Substitutions in a nanobody against the ribonuclease P protein component

The target was the ribonuclease P protein component from Nitrosomonas: MFFIFRFAEIQSLPKNCRLHKASEFSAIINSKCQISGDLLQIYTKPNGLGYARLGLIVSKKFERHATRRNRIKRILRETFRRKRGRDKIKEMDWLIRLRRPMIKSESKGLVTEMQLIMLELSDVTINN

The starting nanobody, numbered sequentially along its chain, was: QVQLVESGGGLVQAGGSLRLSCAASRSIFYRGQLGWYRQAPGKQRELVADIIGYYSIGYADSVKGRFTIARDNAKNTAYLQMNSLKPEDTAVYYCNAIDFFDDDGDLWGQGTQVTVSS

In silico complex, binder last:
């Protein structure tokens, strides 16, 4: 089955599906459409592009080692990419921020939390 | 290098009010997290309030309804309005900023003393 989705390389999110500019970050953190979980804060905002984009914030405050920050970012990007392929991600800008330190054993909980919050935000932005 | 400078501390009677200010040397508050922390003698530094954008605002339970965090992005200034002050609010108050677009990380001011007498 083929979607209008902008499929990236299997192992990475396409560059045009990523938030890069400070102004884009500023606009989305000012959105009312946001939910805070245990590990993550997630924001969403309409973009008018016809596809979803992803921004990630993993602060040195919560993980000092760049290698570990990149691992967390990779987990979040992979989760986003897989969910996008299931035709379930709203065509909006999404910003995902780690809000506290996490340990390696919490990686499964991170994925589960991301999926639940994104589903809830999709329902709110549609109807509620 | 971005610097944060707190002001507005002082001695106040219980039940009184103070407004703390935090001036940033460049425009950083619009794209990140702003926080106020406090540290009483012999205690660990604790989060008092934080704000991201217009709608992500949090308060410690001990200050809810009495303290209000705000910012003015045009003036590169953050505020903590403290009302109905209690002796247990006595601490050094620190401004903190995280710039989500800059990997230089956690920025802290030097702190301002707030003393609440009974």

Nothing was measured at the bench; every structure and every effect on binding was a computed prediction.

1. The first trial changed binder aspartate 50 to tyrosine and tyrosine 55 to arginine, and the predicted direction for binding was downward. Tyr55 had rested against the target's Asn30, Ser31 and Lys32, while Asp50 had no steady partner. The variant could not be placed reliably, and the starting design remained the reference, the best so far.

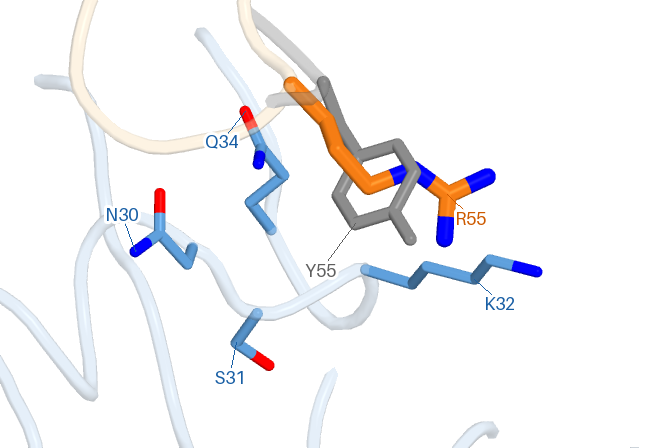
Tyrosine 55 to arginine, overlaid on the earlier pose near target Asn30, Ser31 and Lys32, with the old side chain gray, the new orange and the target blue. These views use one predicted model apiece and draw its polar contacts as dashes; the text goes by what most predictions agree on, which may be fewer bonds.

2. Here is what serine 56 to tryptophan and phenylalanine 101 to leucine did: they lowered predicted affinity. Ser56 had hydrogen-bonded to target Gln34 and Tyr43, and Phe101 had covered target His20, Lys21 and Ala22. Tryptophan may have been too bulky, but no dependable pose emerged.

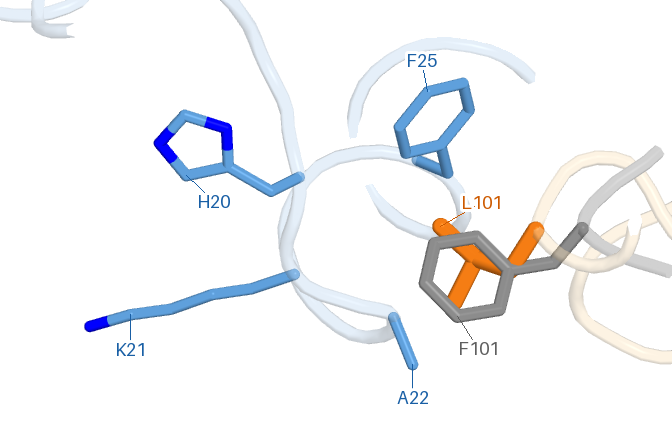
Phenylalanine 101 to leucine, beside target His20, Lys21 and Ala22.

3. With aspartate 50 to tyrosine and serine 56 to aspartate, the binder was predicted to bind more tightly. Asp56 kept the hydrogen bond to target Tyr43, packed against it and Gln41, and formed a salt bridge with Arg97. Tyr50 only grazed target Arg97 and Arg99, so the negative charge was plausibly better placed at 56. This became the reference.

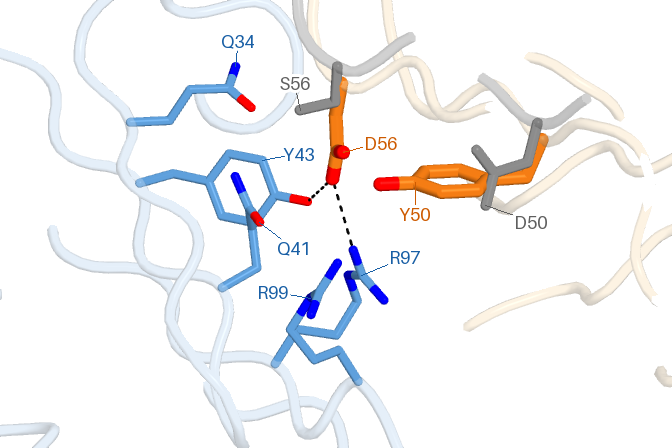
Serine 56 to aspartate and aspartate 50 to tyrosine, with target Tyr43, Arg97 and Arg99.

4. For glycine 53 to threonine, tyrosine 54 to valine, isoleucine 98 to valine and aspartate 103 to glutamine, predicted binding went sharply downward. Binder Tyr54, Ile98 and Asp103 had touched target Asn30, Lys61 and Lys60, respectively. Without a trustworthy new pose, the cause stayed open.

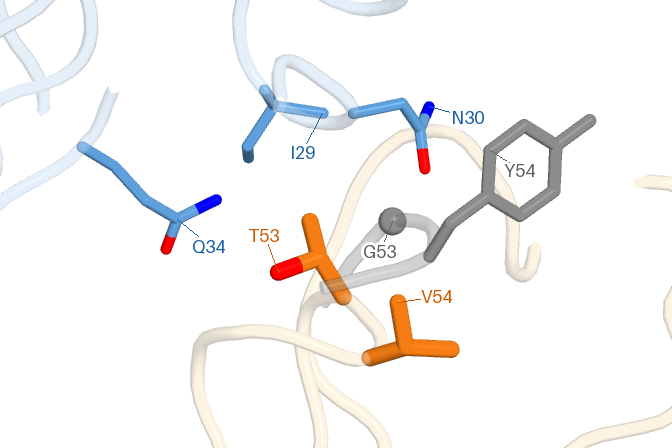
Glycine 53 to threonine and tyrosine 54 to valine, near target Ile29 and Asn30.

5. Tyrosine 30 to glutamate and glycine 53 to alanine greatly lowered predicted affinity. Tyr30 had leaned on target Ser26, with a backbone hydrogen bond, and Gly53 had brushed target Ile29 and Asn30. Lost aromatic packing was one possibility, though the variant's placement was uncertain.

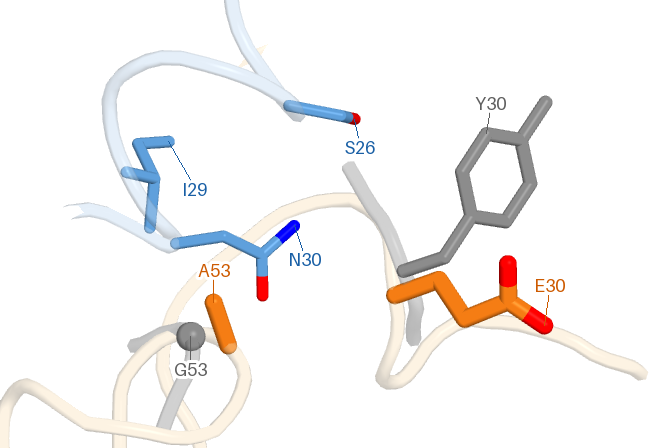
Tyrosine 30 to glutamate and glycine 53 to alanine, near target Ser26, Ile29 and Asn30.

6. Once arginine 31 went to threonine, glycine 58 to tyrosine, isoleucine 98 to histidine and phenylalanine 100 to isoleucine, modelled binding was far tighter. Thr31 settled against target Ser26, and Tyr58 reached target Arg100 where glycine had offered no side chain. His98 still met target Lys61, while position 100 exchanged target Arg97 for nonpolar Ile29. Binder Tyr50 now hydrogen-bonded to that arginine, and binder Leu47 met target Phe62. No substitution could take sole credit, and all four entered the reference.

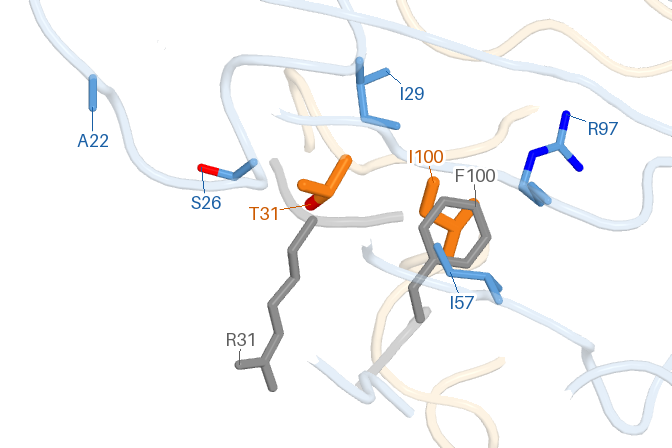
Phenylalanine 100 to isoleucine and arginine 31 to threonine, with target Ser26, Ile29, Ile57 and Arg97.

7. For tyrosine 50 to aspartate and tyrosine 54 to proline, the predicted direction was steeply downward. Tyr50 had hydrogen-bonded to target Arg97 and the Arg99 backbone, and Tyr54 had made a backbone hydrogen bond to target Asn30. No reliable pose resulted; aspartate may have lacked the reach, or proline may have distorted the loop.

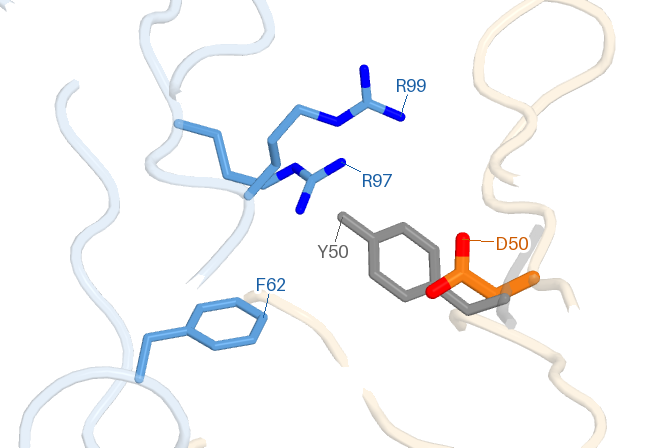
Tyrosine 50 to aspartate, beside target Phe62, Arg97 and Arg99.

8. Glycine 53 to asparagine and phenylalanine 101 to isoleucine raised predicted affinity. Asn53 gained a hydrogen bond to the backbone of target Ile29. Phe101 had by then been touching target Ile29 and Ile57, whereas Ile101 lay along the target helix at Ala22, Phe25, Ser26 and Ile29, a largely nonpolar face that may suit a compact aliphatic group. Binder Tyr54 lost target Asn30, but both substitutions joined the reference.

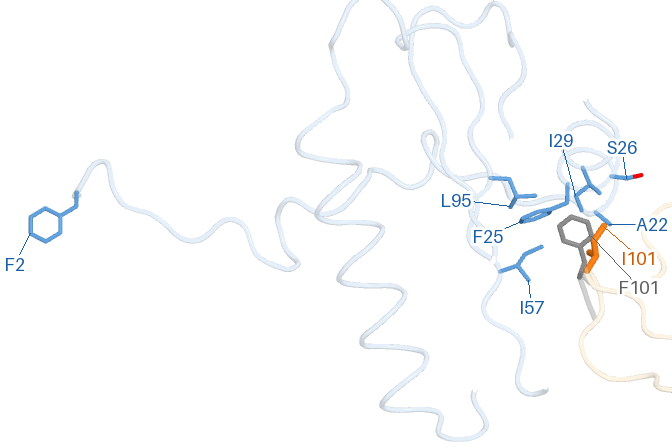
Phenylalanine 101 to isoleucine, with target Ala22, Phe25, Ser26 and Ile29.

9. With tyrosine 55 to arginine, aspartate 103 to asparagine, aspartate 104 to glutamine and aspartate 106 to glutamate, the binder was expected to bind far more loosely. Arg55 kept target Lys32 but lost Gln34 and Gln41. The new amides gave up hydrogen bonds to target Ser59 and Lys60 and the Lys60 salt bridge, although Glu106 still paired with target Lys61. Removing negative charge beside lysines probably contributed.

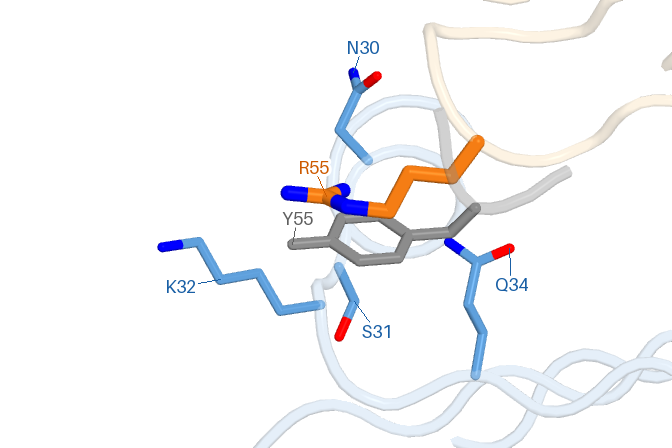
Tyrosine 55 to arginine, near target Asn30, Ser31, Lys32 and Gln34.

10. Tyrosine 55 to arginine with aspartate 106 to serine sent predicted binding sharply downward. Arg55 lost the backbone hydrogen bond to target Gln41, and short, neutral Ser106 could not keep the salt bridge with target Lys61. Binder Asp56 and Tyr58 also lost their packing against target Tyr43 and Arg99, respectively.

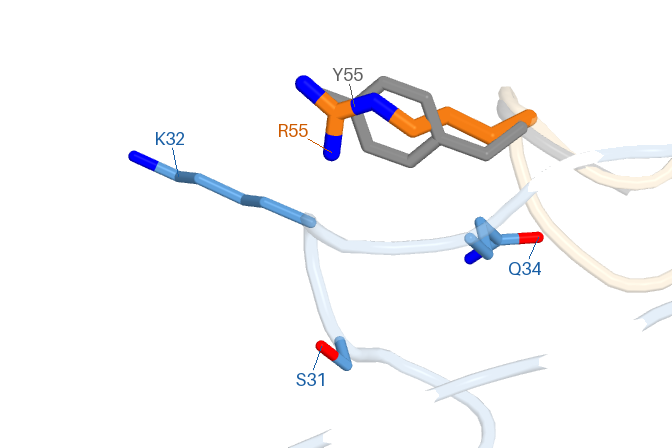
Tyrosine 55 to arginine, beside target Ser31, Lys32 and Gln34.

11. Here is what isoleucine 52 to leucine and tyrosine 55 to arginine did: they reduced computed affinity. Leu52 sat more fully against target Ile29, and Arg55 retained tyrosine's contacts. The cost may have arisen elsewhere, since binder Asn53 lost its hydrogen bond and binder Asp56 and Ile101 lost some packing.

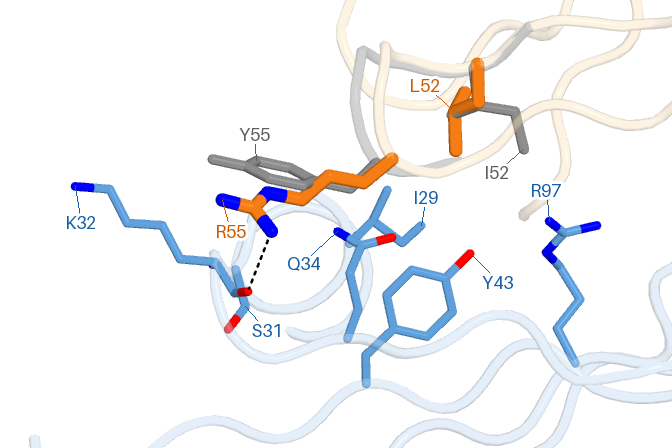
Tyrosine 55 to arginine and isoleucine 52 to leucine, with target Ile29, Lys32 and Gln34.

12. Once phenylalanine 29 went to serine and tyrosine 55 to arginine, modelled binding was looser. Binder position 29 had no steady contact either way, while Arg55 held only target Lys32. As in the preceding three trials, binder Asp56 stopped packing against target Tyr43. Arginine, perhaps repelled by that lysine, seemed to unsettle its neighbour, though it was never tried alone.

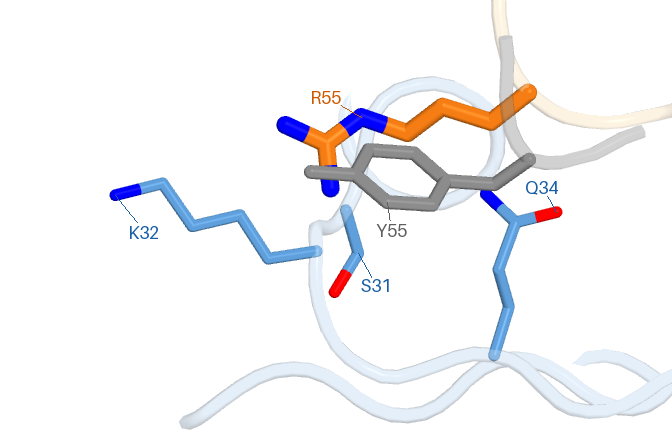
Tyrosine 55 to arginine, with target Ser31, Lys32 and Gln34.

13. For tyrosine 30 to lysine, asparagine 53 to leucine, isoleucine 57 to tyrosine and isoleucine 101 to phenylalanine, predicted binding fell steeply. Asn53 and Ile101 had both held the target helix, and binder Ile57 had made a backbone hydrogen bond to target Arg99. Leucine lacks asparagine's polar group, but the pose was too uncertain to assign blame.

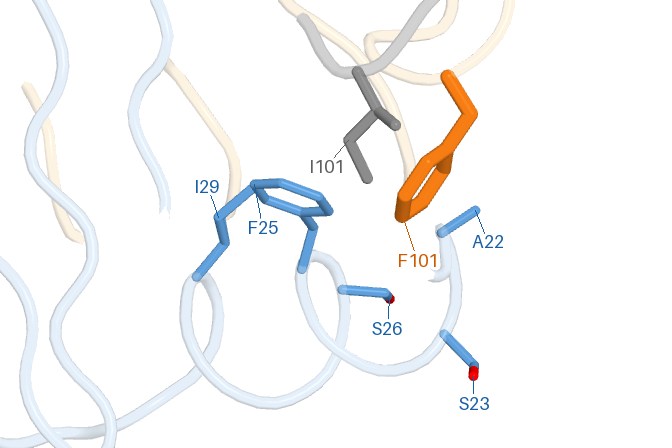
Isoleucine 101 to phenylalanine, overlaid on the earlier pose near target Ala22, Phe25, Ser26 and Ile29.

14. Histidine 98 to glutamate and isoleucine 100 to phenylalanine greatly lowered predicted affinity. Glu98 gained a salt bridge with target Lys61 and a hydrogen bond to Ser59, yet binder Tyr37 lost its own bond to that lysine. Phe100 left target Ile29 for Ile57 and Arg97, and binder Asp56 and Tyr58 lost packing. Those disturbances apparently outweighed the new charge pair.

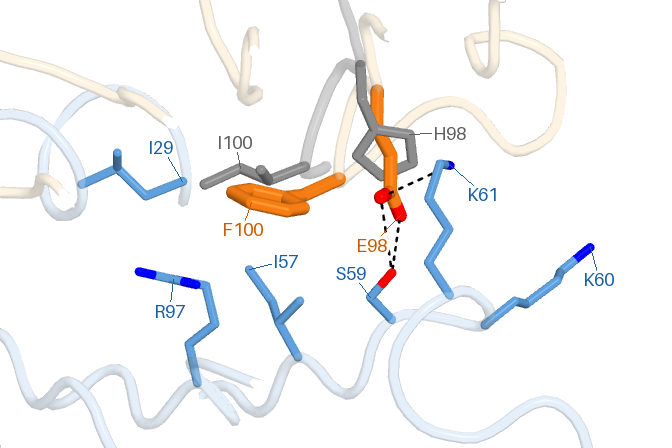
Isoleucine 100 to phenylalanine and histidine 98 to glutamate, with target Ile29, Ile57, Lys61 and Arg97.

15. With tyrosine 30 to serine, tyrosine 50 to aspartate, tyrosine 55 to glycine and aspartate 106 to serine, the binder was predicted to hold far more loosely. Tyr50 had engaged target Phe62, Arg97 and Arg99; Tyr55, target Lys32, Gln34 and Gln41; and Asp106, target Lys61. The smaller residues probably removed too much support, and no convincing pose remained.

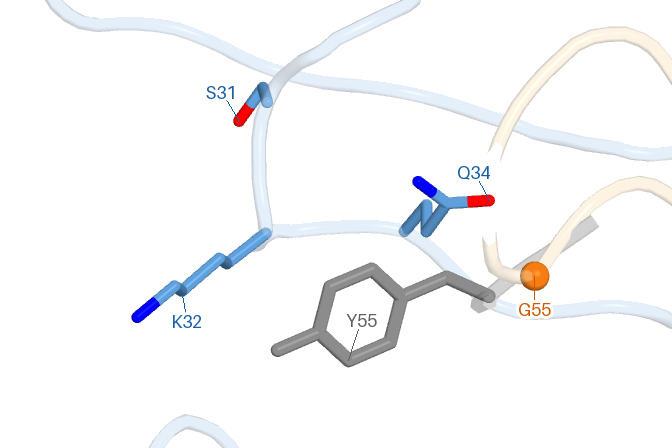
Tyrosine 55 to glycine, beside target Ser31, Lys32 and Gln34.

16. For isoleucine 52 to leucine, tyrosine 58 to glutamine, asparagine 96 to tryptophan and aspartate 103 to histidine, the computed direction was strongly downward. Tyr58 had lain against target Arg99 and Arg100, Asn96 had hydrogen-bonded to target Lys61, and Asp103 to target Ser59 and the Lys60 backbone. The variant's own contacts could not be established.

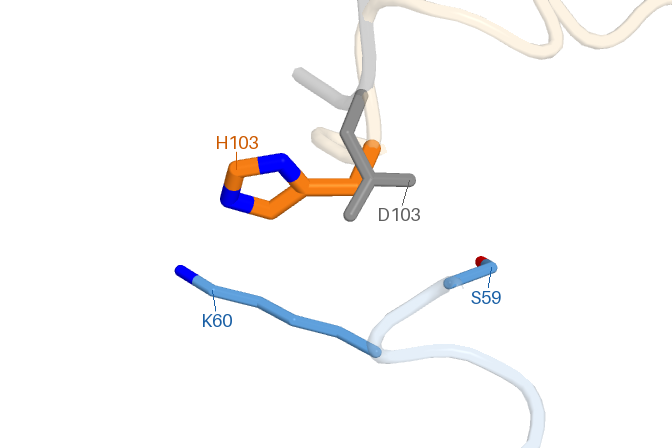
Aspartate 103 to histidine, near target Ser59 and Lys60.

17. Isoleucine 52 to leucine and aspartate 106 to threonine lowered predicted affinity. Leu52 again rested on target Ile29, but Thr106 had no steady partner. The added packing apparently did not repay the lost salt bridge with target Lys61, and the reference stood.

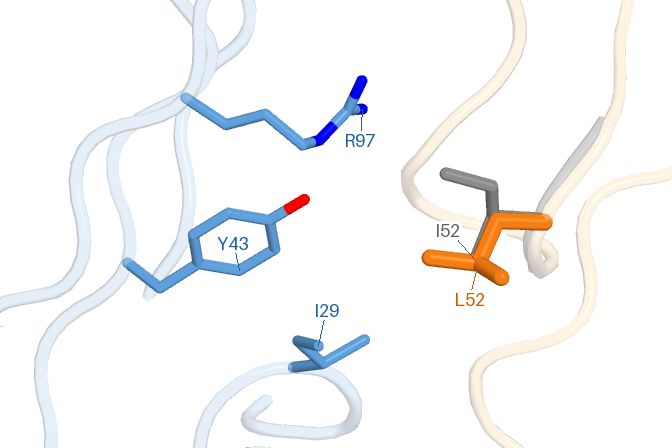
Isoleucine 52 to leucine, with target Ile29, Tyr43 and Arg97.

The best design came from trial 8 and was predicted to bind far better than the start. It carried Thr31, Tyr50, Asn53, Asp56, Tyr58, His98, Ile100 and Ile101: QVQLVESGGGLVQAGGSLRLSCAASRSIFYTGQLGWYRQAPGKQRELVAYIINYYDIYYADSVKGRFTIARDNAKNTAYLQMNSLKPEDTAVYYCNAHDIIDDDGDLWGQGTQVTVSS

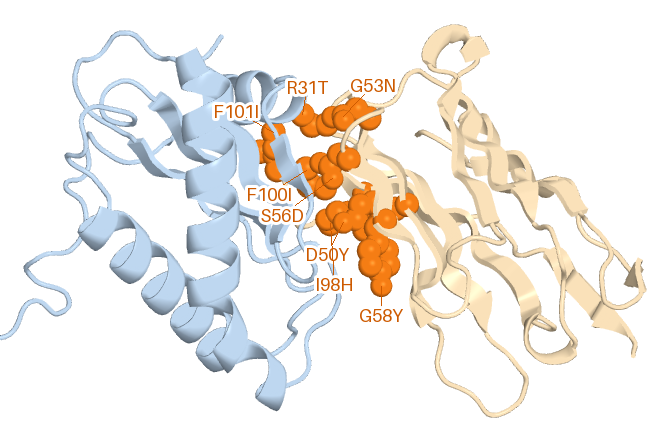
The final complex, with the target pale blue, the binder pale orange and the substituted side chains as orange spheres.

The predictions favored a binder that met this target's basic residues with well-placed acids: Asp56 at target Arg97, Asp103 and Asp104 around target Lys60, and Asp106 at target Lys61, which binder Tyr37 and Asn96 also hydrogen-bonded. They favored tyrosines at 50, against target Phe62 and Arg97; at 55, against target Lys32 and Gln34; and at 58, against target Arg99 and Arg100. Along the target helix, they preferred isoleucines at 100 and 101, a small threonine at 31 and a hydrogen-bonding asparagine at 53.

They disfavored designs with arginine at 55, neutral replacements for the aspartates at 103, 104 and 106, or phenylalanine restored at 100 or 101, and new contacts did not guarantee a gain. Because substitutions always came in groups, each preference at a single position remained an inference.